# Mutating a nanobody against a pentatricopeptide repeat protein

The surface covered by the binder was a largely helical face of a pentatricopeptide repeat-containing protein from Liliopsida, possibly a single domain of it. Hydrophobic side chains lay along this face, interspersed with polar and charged ones. The binder was a 118-residue nanobody (VHH), and both chains are numbered sequentially, without an antibody numbering scheme.

Target sequence: MKTPFNDDNAVSNSLVDSYAKCGNILYTRKVFDLMKEHDVISWNSLISGYAVHGLGIDALSLFRKMIDEGPKPME

Starting nanobody: QVQLVESGGGLVQAGGSLRLSCAASGSISRLLLMGWYRQAPGKQRDFLAVISIGGETDYADSVKGRFTISRDNAKNTAYLQMNSLKVEDTAVYYCAALAASDDFSMYWGQGTQVTVSS

Predicted complex (target, then binder):
Amino acid sequence: MKTPFNDDNAVSNSLVDSYAKCGNILYTRKVFDLMKEHDVISWNSLISGYAVHGLGIDALSLFRKMIDEGPKPME
Amino acid sequence: QVQLVESGGGLVQAGGSLRLSCAASGSISRLLLMGWYRQAPGKQRDFLAVISIGGETDYADSVKGRFTISRDNAKNTAYLQMNSLKVEDTAVYYCAALAASDDFSMYWGQGTQVTVSS
């Protein structure tokens, strides 16, 4: 990707989700890393992408990171 | 929809053991990850352990060697065996799970209180 993505989290979350569901984990992570902030939707899409596409060890590390550093769970 | 119900919390003396259970129910597909964290009043969330559907695990350094996570895939249940409990382990313990549903949903339990007295 050559240009910054839009600051709108909803648009970026849609891209993360789309890449994750397609199994393009490299682009999933690239979009995620370019976001200014990560919310529960951002984390869920990323972790799900890794877990579903055979990257279970990496998914464990991301789950840990979400718990330690991410937003509080929705109630 | 998946519901997570924690059980096994309670009052225990320091040095004792507890085994927490997290049973998933509802419209269950494969649970890709199941994990535990805790939070005490006025403290940040404290990751404890996570286990994948394939059995891979990760632990926080603070509980490694004392806590063991396991799961029973047939029952869609995760367990946290907590040994050598300390007063500092007093907290509400929460379960979380990631389901392989069409929407890739993360589910959170309501928590179970663990109180360690000296």

Initially, binder Leu32 and Leu33 in CDR1 touched target Ala51, Val52, Ala59 and Phe63, while CDR2 covered target Ile57, Leu60, Phe63 and Arg64. CDR3 reached from target Lys21 and Asn44 to Met66, and the framework lay against the stretch from target Phe63 to Pro73. Each round mutated the running best, beginning with this design. All structures and binding effects were computed, so they are presumably reasonable estimates, but none was measured.

## Round 1: G35N+T57M+F104A

The G35N+T57M+F104A variant, modelled in complex with the target, seemed no different as a binder, and the starting design was kept. Binder Ala104 in CDR3 retained a backbone hydrogen bond to target Asn44 but lost the ring's contacts with Lys21 and Ser48. In possible compensation, binder Asn35 in CDR1 met target Phe63, and binder Asp102 formed a salt bridge with target Lys21. Binder Met57 in CDR2 remained peripheral.

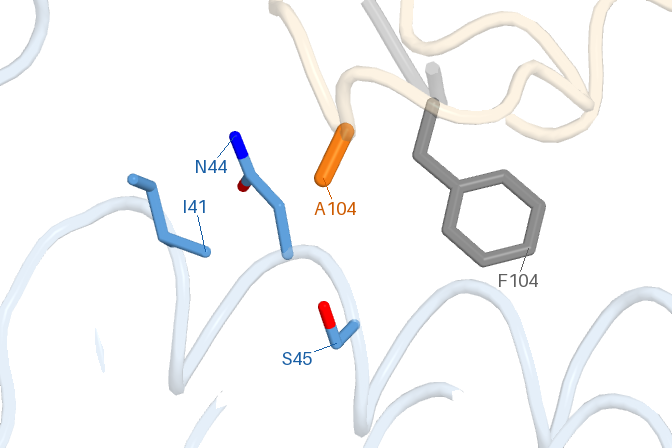
F104A is shown near target Ile41, Asn44 and Ser45, with the old binder laid onto the new pose, the old side chain gray, the new one orange and target residues blue. These views use one predicted model apiece and draw its polar contacts as dashes; some don't hold up in repeat predictions, and the text doesn't count them.

## Round 2: L33I+V50A+A100Y

Swapping in L33I+V50A+A100Y gave a stronger predicted binder, which became the running best. Binder Ile33 added target Leu60 to its contacts with Ala59 and Phe63, while the smaller Ala50 in CDR2 released Leu60 and still touched Phe63. Branched isoleucine beside a trimmed neighbour may have fitted this hydrophobic patch better. Binder Tyr100 in CDR3 also reached target Val52, so no single mutation could be credited.

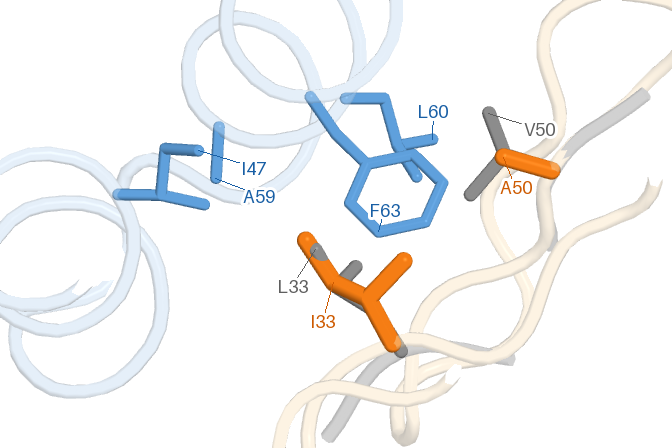
L33I and V50A are shown with target Ile47, Ala59, Leu60 and Phe63.

## Round 3: S52N+S105I

According to the prediction, the S52N+S105I variant bound better than the running best, and it was carried forward. Binder Asn52 in CDR2 rested on target Leu60 as serine had, and Ile105 in CDR3 only grazed target Asn44. The clearer changes lay elsewhere: binder Asp103 formed a salt bridge with target Lys21, and binder Phe104 shifted from Lys21 to target Val52, replacing binder Tyr100 there. The benefit may have been indirect.

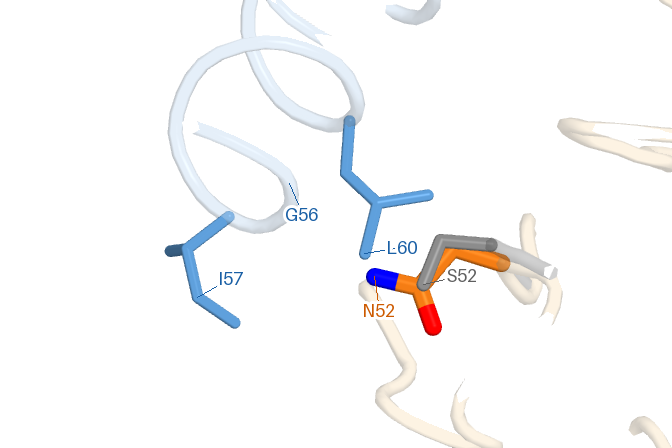
S52N is shown with target Gly56, Ile57 and Leu60.

## Round 4: L32H+L98K

When L32H+L98K was introduced, predicted binding was weakened, and the pair was dropped. Binder His32 kept target Ala51 but lost Val52. Binder Lys98 in CDR3 still lay on target Ile47 and hydrogen-bonded to Ser48, yet the salt bridge to target Lys21 disappeared. Polar side chains probably suited this partly hydrophobic surface less well than the leucines had.

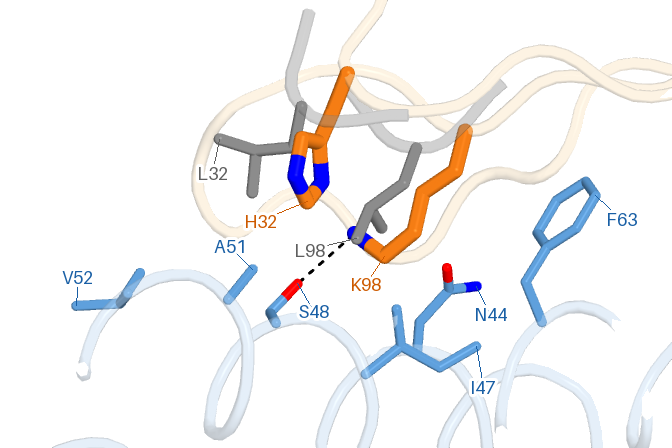
L98K and L32H are shown with target Asn44, Ile47, Ser48, Ala51, Val52 and Phe63.

## Round 5: E56R+D103H

Modelled with the target, the E56R+D103H variant appeared to be a much weaker binder and was discarded. Binder Glu56 in CDR2 had rested on target Ile57, whereas arginine merely brushed Leu60. Binder His103 made no stable contact, forfeiting the salt bridge to target Lys21. Removing a like charge near target Asp17 evidently did not compensate for these losses.

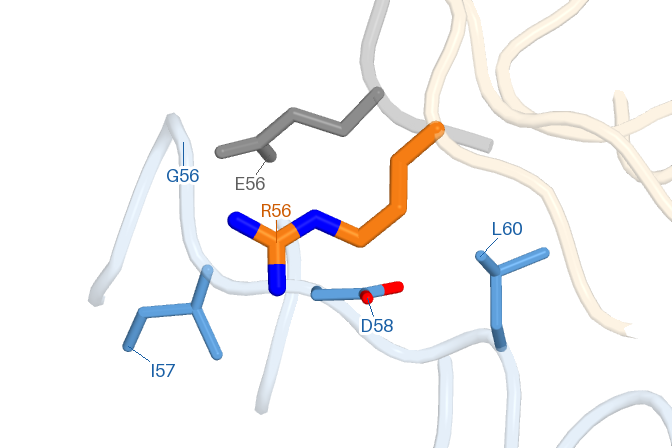
E56R is shown with target Gly56, Ile57, Asp58 and Leu60.

## Round 6: R30Y+L32F+I33G

With R30Y+L32F+I33G swapped in, the binder ended up far weaker in the prediction, and the running best stood. The variant could not be placed reliably, so its contacts were unknown. Glycine removed the CDR1 side chain that had covered target Ala59, Leu60 and Phe63, a plausible cause, although the new rings at binder positions 30 and 32 might also have fitted poorly near target Val52.

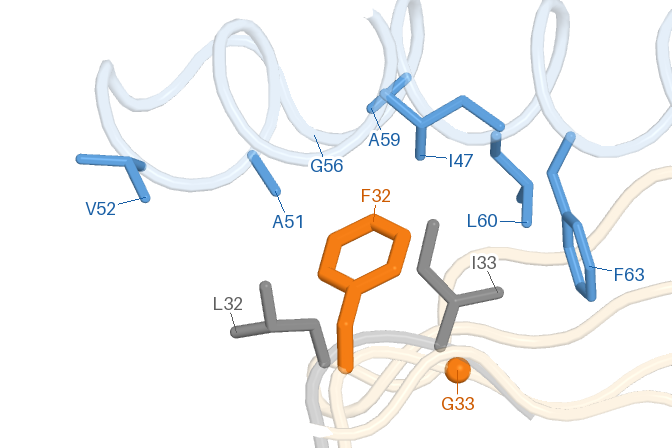
L32F and I33G are shown with target residues including Ala51, Val52, Ala59, Leu60 and Phe63.

## Round 7: G35K+A96K+L98K

The prediction had G35K+A96K+L98K binding far worse than the running best, and it was set aside. No dependable binding position emerged. Binder Gly35 and Ala96 had been small residues close to target Phe63, and Leu98 had covered target Ile47. Lysines here would probably crowd the interface and bury charge against hydrophobic groups.

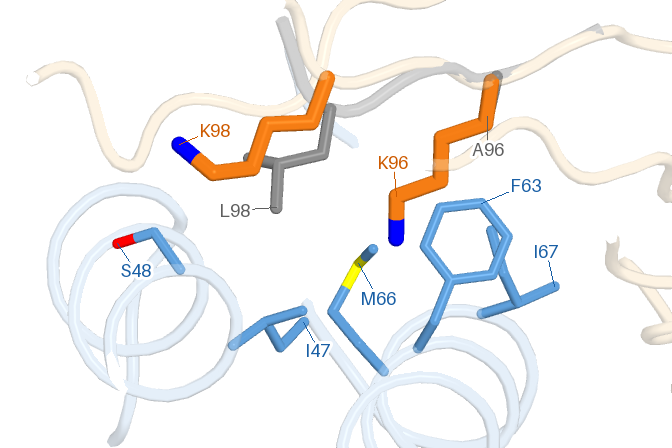
L98K and A96K are shown with target Ile47, Ser48, Phe63, Met66 and Ile67, with the variant laid onto the earlier design's pose.

## Round 8: I33L+A50V

Introducing I33L+A50V weakened predicted binding, so isoleucine and alanine stayed. This reversal handed the contact with target Leu60 from binder position 33 back to position 50. Because binder Tyr100 was retained, the result supported the Ile33 and Ala50 pairing in its own right, without separating the two. Shape seemed to matter even among similar hydrophobic residues.

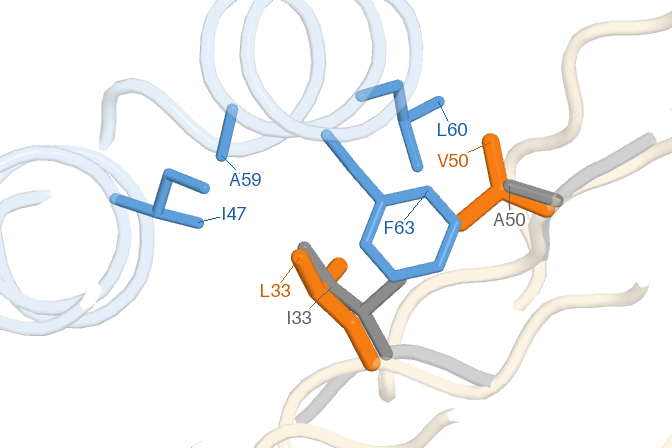
I33L and A50V are shown with target Ile47, Ala59, Leu60 and Phe63.

## Round 9: I51V+I105N

In the modelled complex, I51V+I105N seemed to bind about as well as the running best and was not adopted. Before and after, binder position 51 in CDR2 only skimmed target Leu60, and position 105 only skimmed target Asn44. Binder Phe104 traded target Val52 for Lys21 and Asn44. Tolerance of asparagine suggested that position 105 did not need to be hydrophobic.

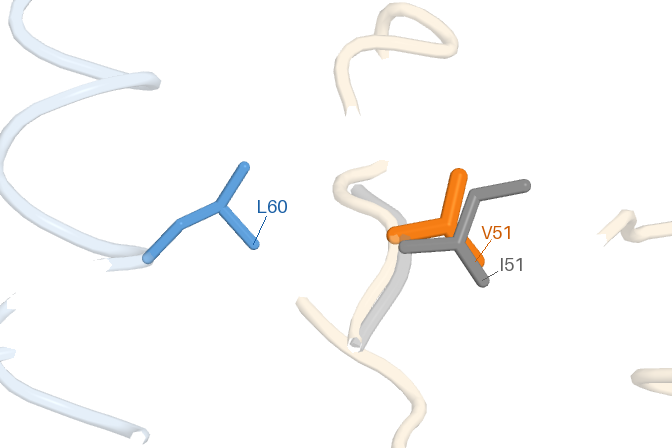
I51V is shown beside target Leu60.

## Round 10: F104M+M106W

Swapping in F104M+M106W left a much weaker predicted binder, which was rejected. Binder Trp106 in CDR3 kept methionine's contacts with target Phe63 and Met66 and added packing against Asn44 and Ile47. However, binder Met104 lost target Val52, and the salt bridge to target Lys21 broke. The bulky indole may have displaced the loop despite its wider contact.

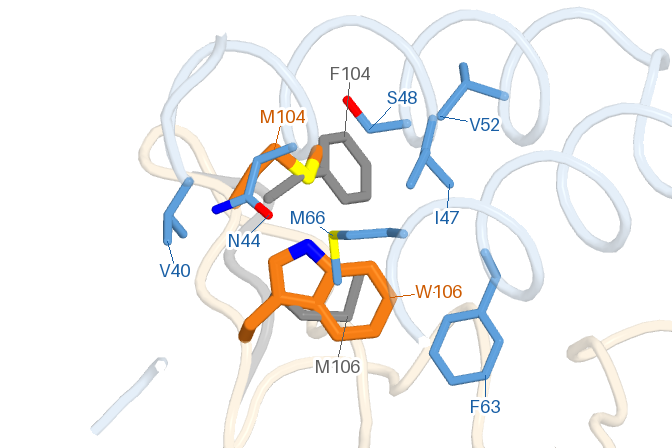
M106W and F104M are shown with target residues including Asn44, Ile47, Ser48, Val52, Phe63 and Met66.

## Round 11: G35L+F104R

According to the prediction, G35L+F104R bound far worse than the running best, and it was not kept. Binder Arg104 found no stable partner where phenylalanine had covered target Ser48 and Val52, and the bridge to target Lys21 was lost. Binder Leu35 reached target Phe63 and Ile67, but binder Ala50 lost Phe63, suggesting that leucine wedged the surfaces apart.

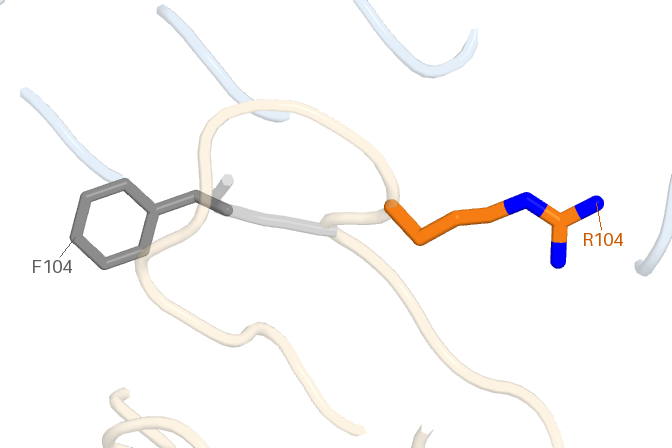
F104R is shown with the old binder laid onto the new pose and no target residue close enough to be drawn.

## Round 12: L98F+F104N

When L98F+F104N entered the running best, predicted binding was weakened, and the mutations were dropped. Binder Phe98 extended leucine's contacts to target Asn44 and Phe63. Binder Asn104 hydrogen-bonded to target Ser48 but gave up Val52, and the bridge to target Lys21 again vanished. The new contacts apparently did not replace the previous CDR3 arrangement.

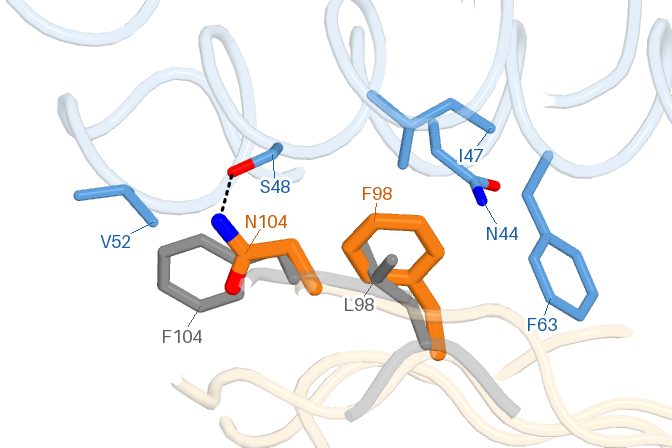
L98F and F104N are shown with target Asn44, Ile47, Ser48, Val52 and Phe63.

## Round 13: R30V+D103W

The modelled R30V+D103W variant was seemingly a weaker binder and went no further. Binder Trp103 lay against target Asp17 but could not pair with Lys21 as aspartate had. Binder Val30 lost only a glancing contact with target Val52, making the missing salt bridge the likelier explanation.

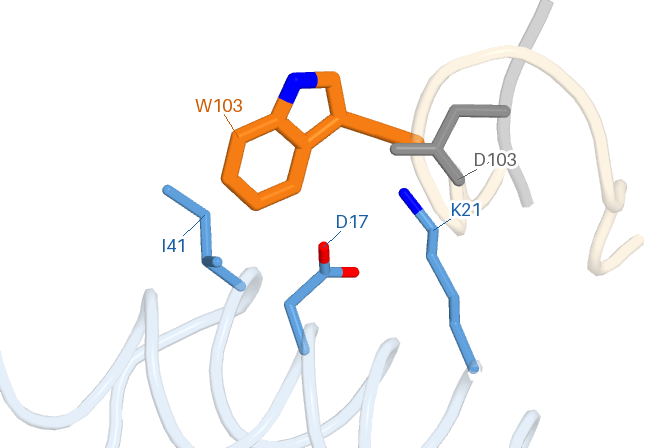
D103W is shown with target Asp17, Lys21 and Ile41.

## Round 14: L32S+L98G+D103E

With L32S+L98G+D103E in place, the binder was predicted to be far weaker and was discarded. Its position on the target was uncertain. Glutamate preserved the charge at binder position 103, but serine and glycine removed the leucines covering target Ile47, Ser48, Ala51 and Val52. That loss of hydrophobic bulk was the more probable cause.

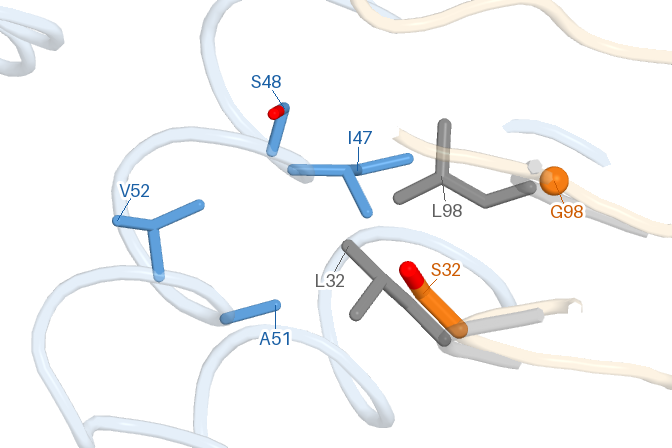
L98G and L32S are shown with target Ile47, Ser48, Ala51 and Val52.

## Round 15: I33A+G35L

By the prediction, I33A+G35L bound far worse than the running best, which was retained. Again, no trustworthy complex was obtained. Alanine was probably too short to span target Ala59, Leu60 and Phe63, while binder Leu35 may have crowded Phe63. Each change echoed an earlier unfavourable variant, but neither was isolated.

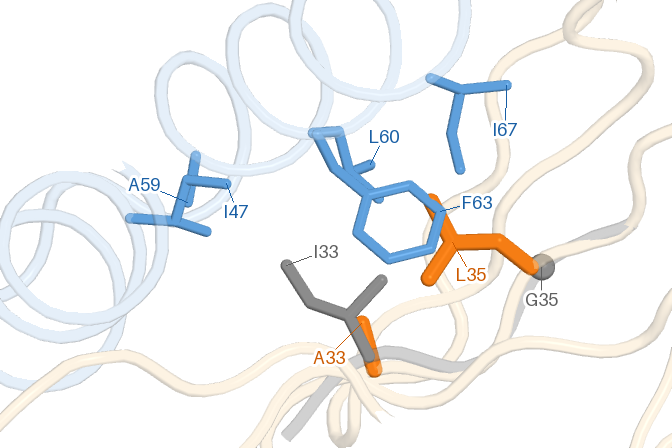
I33A and G35L are shown with target Ile47, Ala59, Leu60, Phe63 and Ile67, with the variant laid onto the earlier design's pose.

## Round 16: Y59D+F104M

On introduction of Y59D+F104M, predicted binding was weakened, and the pair was rejected. Binder Asp59 in CDR2 lost tyrosine's backbone hydrogen bond to target Arg64 and formed no salt bridge despite the opposite charge. As in round 10, binder Met104 kept target Ser48, ceded Val52 to binder Tyr100, and coincided with loss of the bridge to target Lys21.

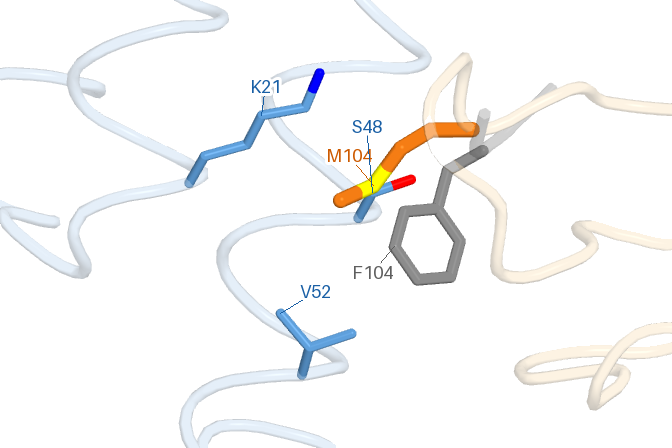
F104M is shown with target Lys21, Ser48 and Val52.

## Round 17: I53A+G54A

The I53A+G54A variant, modelled with the target, was seemingly a stronger binder and became the running best. Neither CDR2 position made stable contact before or after, so the contacts did not explain the gain. Replacing glycine may have stiffened the loop, but this was conjecture.

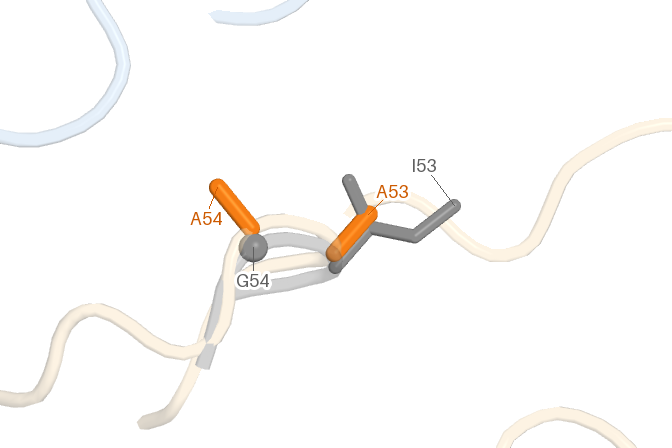
I53A and G54A are shown with no target residue close enough to be drawn.

## Round 18: S29D+F104G

Swapping in S29D+F104G produced a weaker predicted binder, which was not retained. Binder position 29 in CDR1 stayed clear of the target. Gly104 made a backbone hydrogen bond to target Asn44 but had no side chain to cover Ser48 and Val52. Framework contacts with target Phe63 and Pro73 also lapsed, suggesting a wider shift.

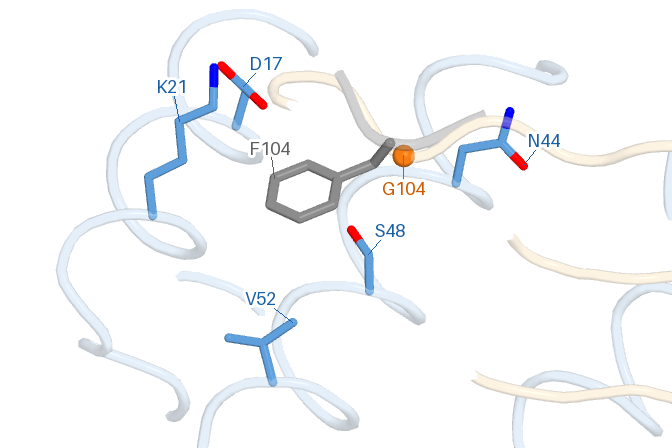
F104G is shown with target Asp17, Lys21, Asn44, Ser48 and Val52.

## Round 19: S29D+R30S

According to the prediction, S29D+R30S bound much like the running best, which stayed in place. Neither new residue made stable contact, and only arginine's marginal touch on target Val52 was lost. This tolerance pointed to F104G as the likely liability in round 18, and to D103W in round 13.

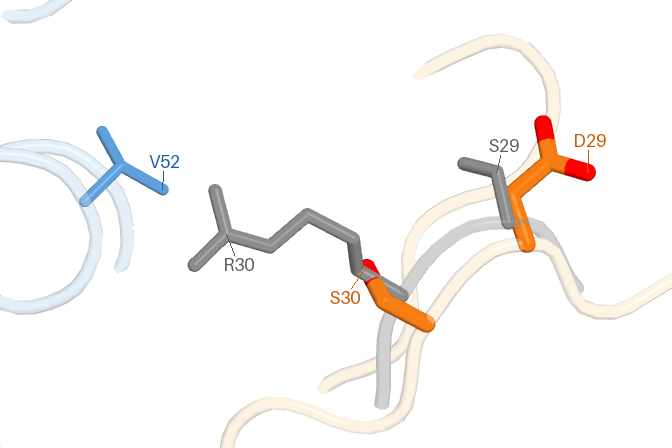
R30S and S29D are shown near target Val52.

## The resulting design and what the target favours

The best design came from round 17 and carried L33I+V50A+S52N+I53A+G54A+A100Y+S105I. It was predicted to bind far better than the starting nanobody, with moderate confidence in the interface.

Final sequence: QVQLVESGGGLVQAGGSLRLSCAASGSISRLLIMGWYRQAPGKQRDFLAAINAAGETDYADSVKGRFTISRDNAKNTAYLQMNSLKVEDTAVYYCAALAYSDDFIMYWGQGTQVTVSS

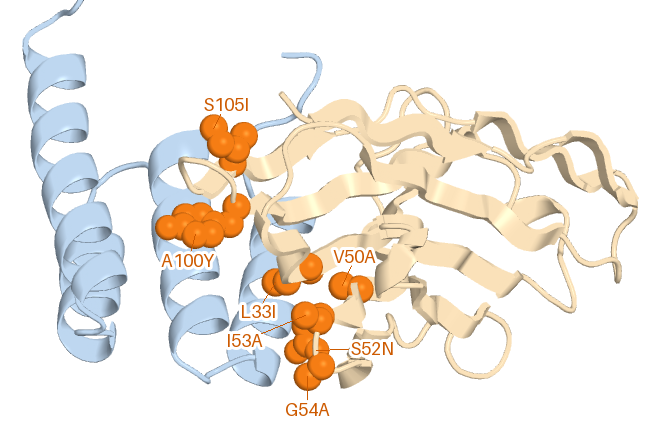
The whole final complex is shown with the target pale blue, the binder pale orange and the side chains that differ from the start as orange spheres.

The predictions favoured close hydrophobic packing around target Leu60 and Phe63, supplied by binder Ile33 paired with a small Ala50. Binder Leu32 and Leu98 covered target Ile47, Ser48 and Ala51, and flexible Met106 lay on Phe63 and Met66. Framework Tyr37, Arg45, Phe47 and Trp108, never mutated, held the region around target Ile67 and Pro73.

At the edges, the favoured design paired binder Asp103 with target Lys21 and binder Asp58 with target Arg64. Binder Tyr59 also hydrogen-bonded to Arg64 through its backbone, binder Asn52 bonded to the backbone of target Gly56, and binder Glu56 rested on target Ile57. Phenylalanine was preferred at binder position 104, over target Ser48 and Val52, once CDR3 had rearranged, although a variant with alanine there had matched the starting design. Binder positions 29, 30, 51 and 105 tolerated the changes tried in rounds 9 and 19.

With the caution that mutations were always tested together, the predictions argued against shrinking binder positions 32, 33 or 98, burying lysines near target Ile47 and Phe63, placing bulky residues at binder positions 35 or 106, and removing the acid at binder position 103.